# Reshaping a minibinder against a HIT family protein

The starting design was a 70-residue helical minibinder, modelled against a HIT family protein from Actinomycetes.

Target sequence: MSERPGAQPFDLQEYEQQARGGPCFVCAFLAGDPAYRHETVYEDEHHVAFFDRFPTLPGKLLAAPKPHIEHAVRDLDEAAYTRLMLFVRTVALAMEDVFKPERTYLLSLGSQQGNTHLHWHIAGLPPGVPYRRQQYHALMAENGVLPTPPEETAALATRLRQAINTRLQPET

Starting binder: MEFTERQKEIIEKLRANGSVLALVAAQHLRMAIQFVDTPEELEKLFNAIKKAFIEEGKKEGEEGVVEILR

Predicted starting complex, target first:
Amino acid sequence: MSERPGAQPFDLQEYEQQARGGPCFVCAFLAGDPAYRHETVYEDEHHVAFFDRFPTLPGKLLAAPKPHIEHAVRDLDEAAYTRLMLFVRTVALAMEDVFKPERTYLLSLGSQQGNTHLHWHIAGLPPGVPYRRQQYHALMAENGVLPTPPEETAALATRLRQAINTRLQPET
Amino acid sequence: MEFTERQKEIIEKLRANGSVLALVAAQHLRMAIQFVDTPEELEKLFNAIKKAFIEEGKKEGEEGVVEILR
Repeated sequence: MSERPGAQPFDLQEYEQQARGGPCFVCAFLAGDPAYRHETVYEDEHHVAFFDRFPTLPGKLLAAPKPHIEHAVRDLDEAAYTRLMLFVRTVALAMEDVFKPERTYLLSLGSQQGNTHLHWHIAGLPPGVPYRRQQYHALMAENGVLPTPPEETAALATRLRQAINTRLQPET
Repeated sequence: MEFTERQKEIIEKLRANGSVLALVAAQHLRMAIQFVDTPEELEKLFNAIKKAFIEEGKKEGEEGVVEILR
């Protein structure tokens, strides 16, 4: 247990056991399983965005289709891919409004051994991070995660919802 | 490596302020330690983040956040 105000160590072995032995984390979250709770930021008919439970960067979000779809490319037809990527774009722009990153990383990973449900990571790199600590280093949970108290997470989620709603308004 | 007492004080004051910008700044500062190898690098990164959020605070009229970061 870290008592520092900074990042905390991440237990990869425990995470692997849960990811490979448990239910689909997205489906369980959508079904209301308290063991898989996430703070929802935005959703539409087809998609949901929520805070990563194990964030490696401030404001780290996940965006996923609601149906259990696995492969980021081959399992989506052109229309579905376009809808998902436009959803990701909207969420990422709101994340930039609120978290003020120097650069936004977008990536879809997962594994056929667990965490198979398609999800896009939306991660903001803080200003000033040394080059050697950017990119993959900044994204690896092995390098530390930043748990946030639920009250602060809820306040940030409320602000993100407001930013998304503003961006969705057709306006002059 | 650890934050200095001044760095810890800044993070604590931001979280106590509780505005969205303050909470965001605090998250950025809390994570700084994982991106550097020395206390000197930590101070540089901490100050770069402070500068960025002072500028954001001025834009948003968050004078409390600006004062904490100065």

The binder's second helix supplied the middle of the interface, where Val24, His28, Met31 and Phe35 covered a largely hydrophobic target surface that included Leu57, Pro58, Phe99 and Val129. On the flanks, the binder's Asp37 and Glu41 paired with target Arg132, its Glu56 and Glu60 with target Lys100, and its Arg15 with target Glu152.

None of these binders was made or tested, so every structure and binding effect is a prediction. Each round applied one or two swaps to the current lead, the best design up to that point.

## The second helix

Round 1 put tyrosine in place of Leu23 and tryptophan in place of His28, a pair predicted to be very harmful. Leu23 had rested against target Glu152. His28 had nestled among target Pro58, Phe99 and Pro126, hydrogen-bonding to the Phe99 backbone. The variant could not be placed on the target with confidence, so crowding by the larger rings was only a plausible guess.

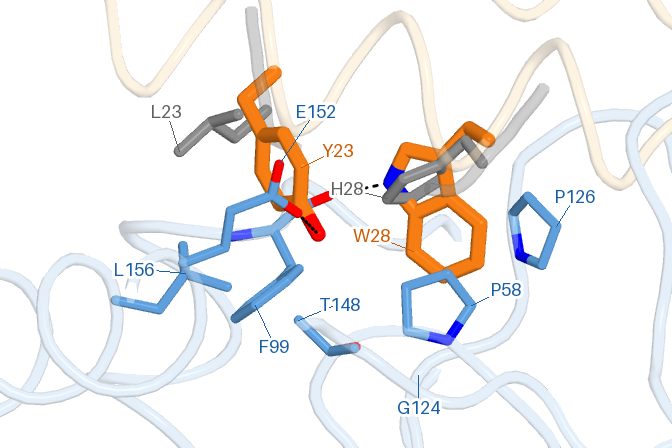
Tryptophan in place of His28 and tyrosine in place of Leu23, with old side chains gray, new ones orange and target residues, including Pro58, Phe99, Pro126 and Glu152, blue. In every panel, a dashed line is a polar contact in that particular model; the text counts only contacts that most of the models share.

Serine in place of Gln34, with aspartate in place of Glu60 on the third helix, was predicted to be harmful in round 2. Gln34 had touched target Ala7 and hydrogen-bonded to the Thr56 backbone, whereas serine engaged target Arg4. Asp60 lost the salt bridge to target Lys100. Either shorter side chain may have lacked the necessary reach.

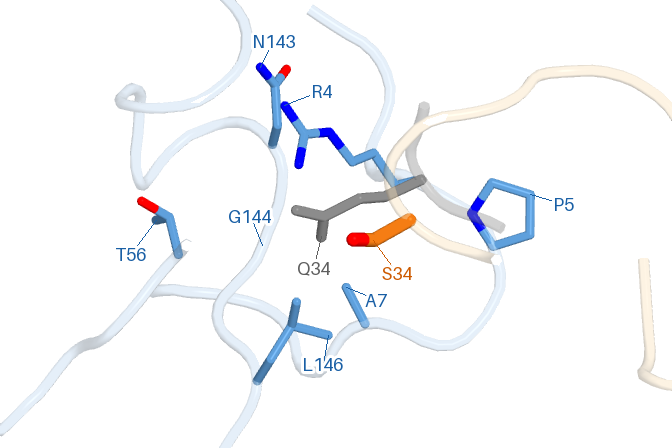
Serine in place of Gln34, near target Arg4, Ala7 and Thr56.

Round 3 tried asparagine in place of Gln34 alone, and the swap was predicted to be harmless, with no real gain. Asparagine stayed against target Ala7 and hydrogen-bonded to the backbone of Asn143 instead of Thr56, perhaps an even trade. The starting design remained the current lead.

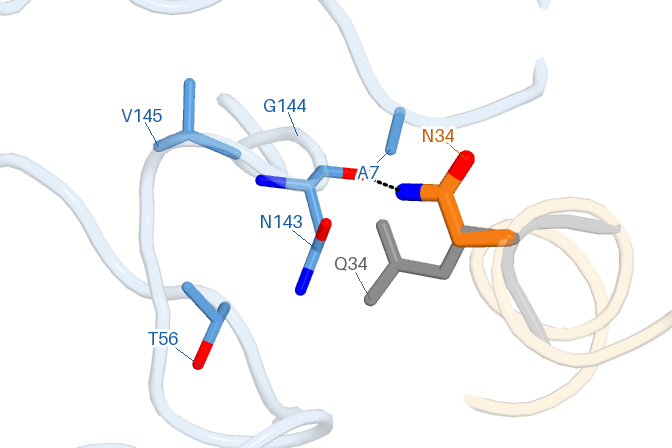
Asparagine in place of Gln34, near target Ala7, Thr56 and Asn143.

## The first and third helices

In round 4, methionine in place of Ile11 and glutamine in place of Glu56 were together predicted to be harmful. On the first helix, Ile11 had only grazed target Pro5, and methionine found no lasting partner. On the third, Gln56 still lay against target Lys100 but could not form a salt bridge. The lost charge was a likely cause, though the swaps were not separated.

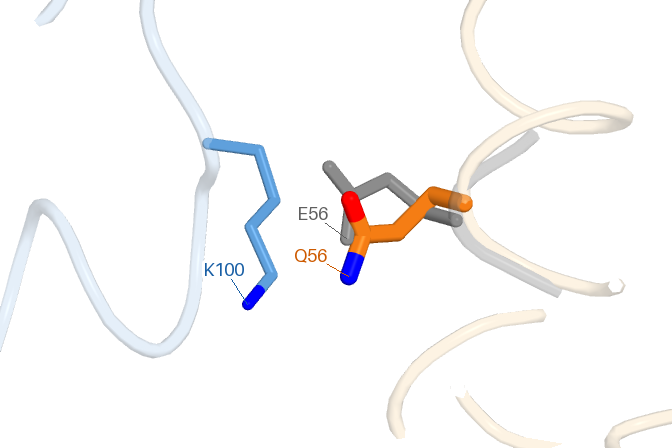
Glutamine in place of Glu56, beside target Lys100.

Round 5 brought leucine in place of Ile11 and methionine in place of Ile49, and the predicted effect was harmful. Leu11 made firmer contact with target Pro5, while Met49, on the third helix, merely skimmed target Pro126 and Pro127. Elsewhere, binder Val24 came away from target Val98 and binder Phe53 from target Lys100, suggesting that the helices had shifted.

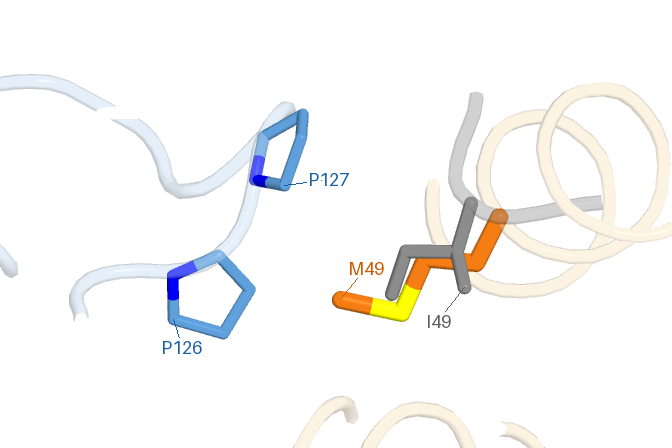
Methionine in place of Ile49, near target Pro126 and Pro127.

## The end of the second helix and the loop beyond

Leucine in place of Phe35 and glutamate in place of Asp37 were predicted to be helpful in round 6, and the pair entered the current lead. Leucine kept the ring's contacts with target Leu57, Val129 and Ala138, giving up Arg133 for Pro126. In the loop, Glu37 only brushed target Arg132 and Arg133, where aspartate had formed salt bridges. Leucine may have fitted the hydrophobic patch better, but neither swap was tried alone.

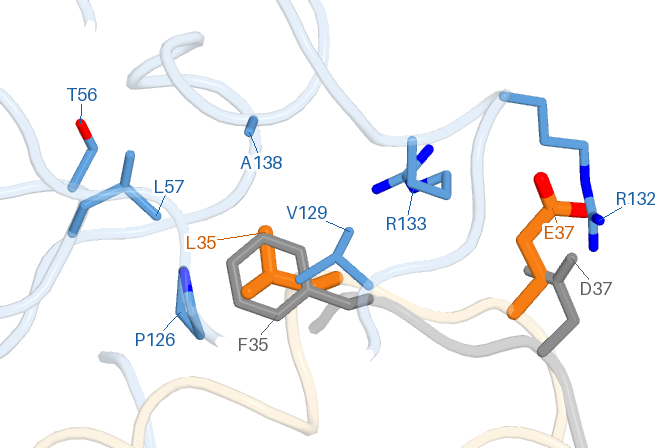
Leucine in place of Phe35 and glutamate in place of Asp37, with target Leu57, Pro126, Val129, Arg132 and Arg133.

Round 7 put lysine in place of Gln34, which was predicted to be helpful and was carried forward. Lysine kept the contact with target Ala7 and the hydrogen bond to the Thr56 backbone, and added bonds to the backbones of Ala138 and Gly144. Backbone carbonyl oxygens carry partial negative charge, so a long side chain with a positive tip probably suited this site better than either amide had.

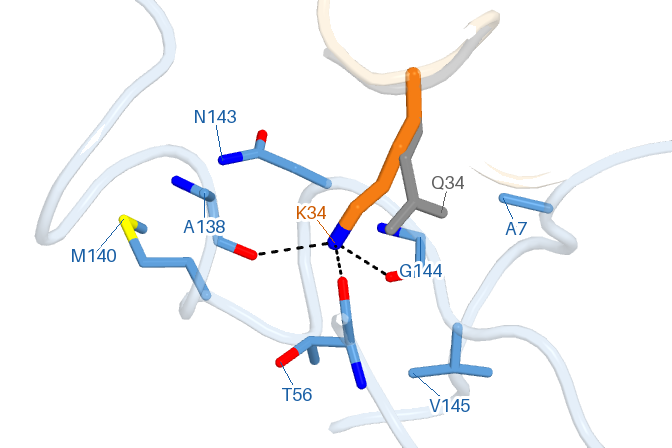
Lysine in place of Gln34, among target Ala7, Thr56, Ala138 and Gly144.

For round 8, tryptophan went in place of Met31 and glutamate in place of Val36, with a very harmful predicted result. Tryptophan retained most of methionine's partners and also reached target Pro126 and Val129. However, Glu36 lost valine's packing against target Pro130 and its backbone hydrogen bond to Arg133, and binder Phe3 left target Pro5 and Gly6. The bulky ring may have displaced the binder, or the loop may have needed valine.

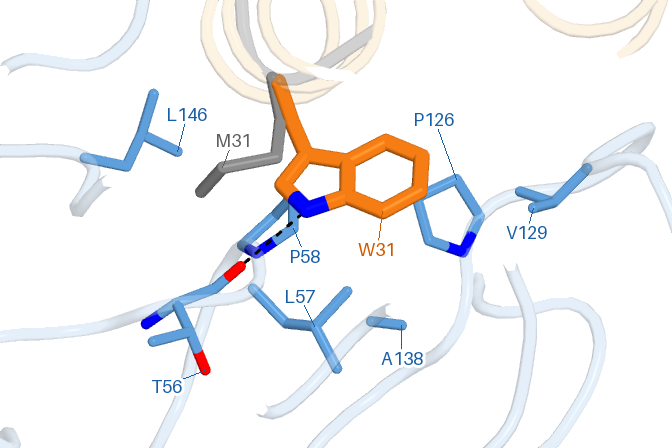
Tryptophan in place of Met31, among target Thr56, Leu57, Pro58, Pro126 and Leu146.

Glycine in place of Arg15 and glutamine in place of Val36, the swaps of round 9, were predicted to be harmful. Glycine erased the first helix's salt bridges to target Glu3 and Glu152, and it also tends to loosen helices. Gln36 kept the backbone bond to target Arg133 but no longer leaned on Pro130. Either loss could have mattered.

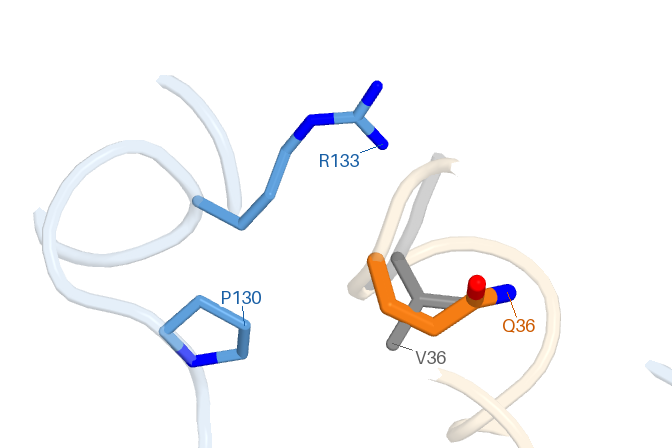
Glutamine in place of Val36, near target Pro130 and Arg133.

Round 10 combined valine in place of Leu35 with leucine in place of Val36 and was predicted to be very harmful. Val35 touched target Val129 and Arg133 but lost Leu57, Pro126 and Ala138. Leu36 stayed on target Pro130 without the backbone bond to Arg133. Both positions were still hydrophobic, so length and branching seemed to matter too.

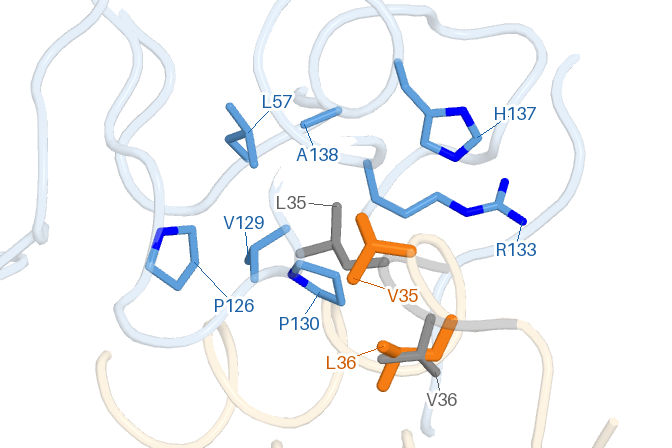
Valine in place of Leu35 and leucine in place of Val36, with target Leu57, Val129, Pro130 and Arg133.

With leucine in place of Asn17 and glutamine in place of Lys34, round 11 was predicted to be harmful. Position 17, on the first helix, had no stable contact with the target in either form. Glutamine hydrogen-bonded to the target backbone at Thr56 and Gly144 but missed Ala138, consistent with the preference for lysine in round 7.

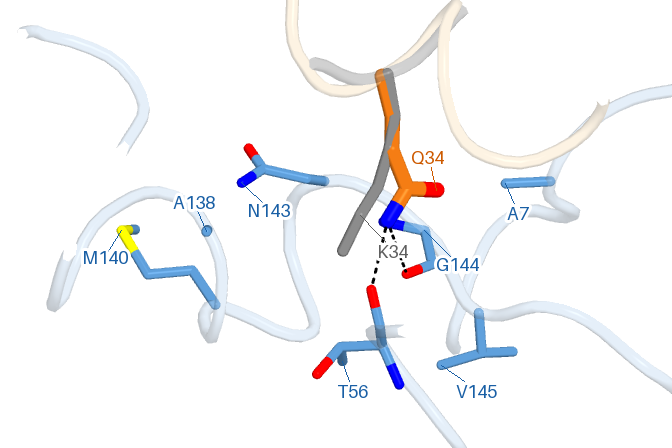
Glutamine in place of Lys34, among target Thr56, Ala138, Asn143 and Gly144.

## The edges of the interface

Round 12 introduced aspartate in place of both Leu23 and Glu56, a change predicted to be very harmful. Asp56 preserved the salt bridge to target Lys100. Asp23, though, set a negative charge beside target Glu152, where leucine had been neutral, and binder Arg15 lost its bridge to that same glutamate. Repulsion there was the likelier explanation.

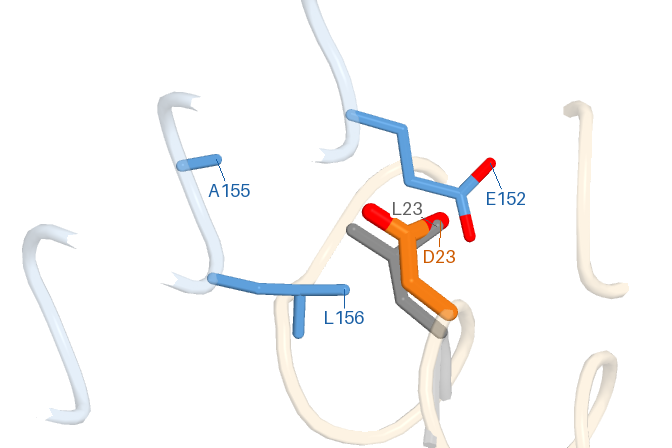
Aspartate in place of Leu23, near target Glu152, Ala155 and Leu156.

Glutamine in place of Asn47 was predicted to be harmless in round 13, making little difference. Neither amide engaged the target from this spot on the third helix, and the swap was not kept.

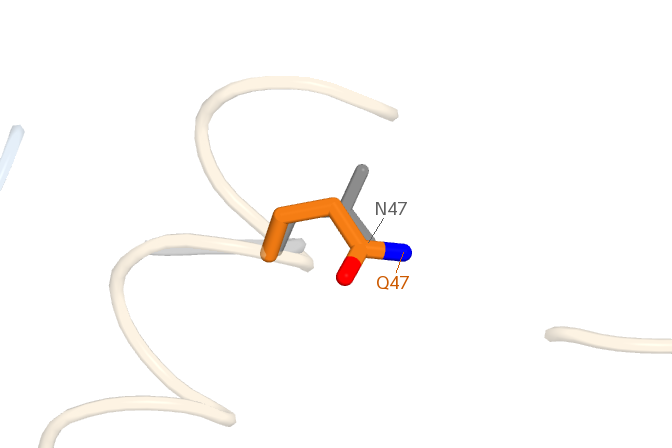
Glutamine in place of Asn47, with no target residue close enough to show.

Round 14 paired leucine in place of Asn17 with lysine in place of Ala52. The combination was predicted to be helpful and became the current lead. Leu17 again had no lasting target partner, and Lys52, on the third helix, lay against target Pro127 as alanine had. The contacts did not explain the gain, and neither swap could be credited alone.

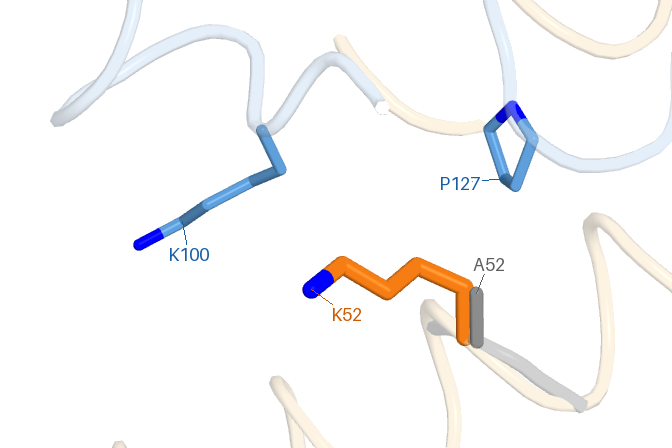
Lysine in place of Ala52, near target Lys100 and Pro127.

In round 15, glutamine in place of Phe3 was predicted to be harmful. From the binder's opening loop, the ring had covered target Pro5 and Gly6, whereas glutamine hardly reached Pro5. Aromatic rings stack well on proline, and a flexible polar side chain was probably a poor substitute.

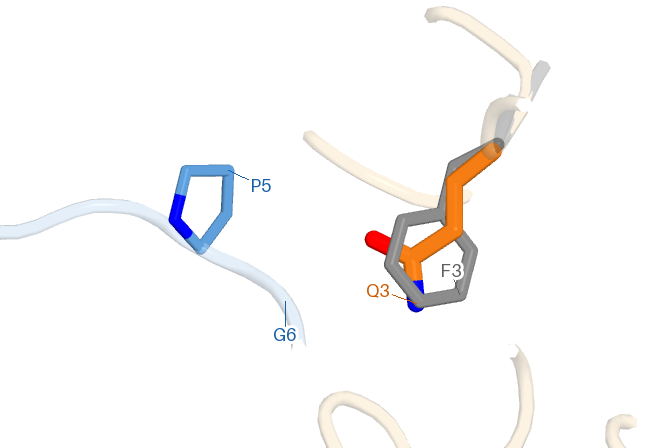
Glutamine in place of Phe3, beside target Pro5 and Gly6.

## The whole interface

The best design came from round 14 and was predicted to be far better than the start. It carried Leu17, Lys34, Leu35, Glu37 and Lys52. Its interface was modelled with confidence, and here Glu37 did form salt bridges with target Arg132 and Arg133.

Final binder: MEFTERQKEIIEKLRALGSVLALVAAQHLRMAIKLVETPEELEKLFNAIKKKFIEEGKKEGEEGVVEILR

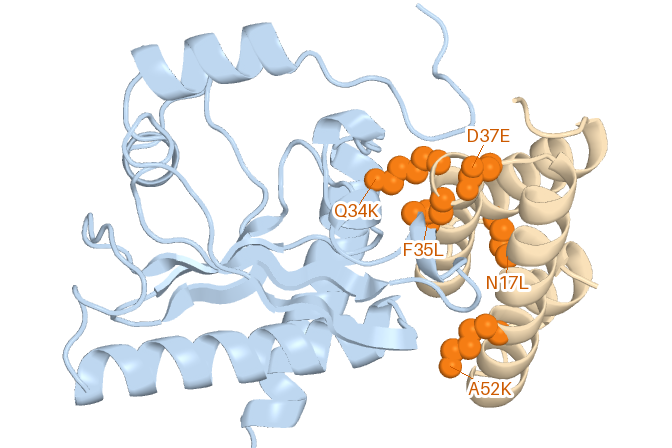
The final complex, with the target pale blue, the binder pale orange and side chains that differ from the start as orange spheres.

The predictions favored a second helix that fitted the target's hydrophobic surface through Val24, His28, Met31 and a leucine at 35, followed by Val36 against target Pro130. The clearest evidence, from single swaps, favored lysine at binder position 34 to reach the target's backbone carbonyls, and phenylalanine at position 3 over target Pro5. Around that core, the favored designs matched charges, with binder Arg15 facing target Glu3 and Glu152, acids at 37 and 41 facing target Arg132, and glutamates at 56 and 60 facing target Lys100.

The other warnings came from paired swaps and were less certain. The predictions disfavored larger rings at binder positions 23, 28 and 31, a negative charge beside target Glu152, side chains as short as serine at 34 or valine at 35, replacement of Val36, and removal of the charges at 15 and 56.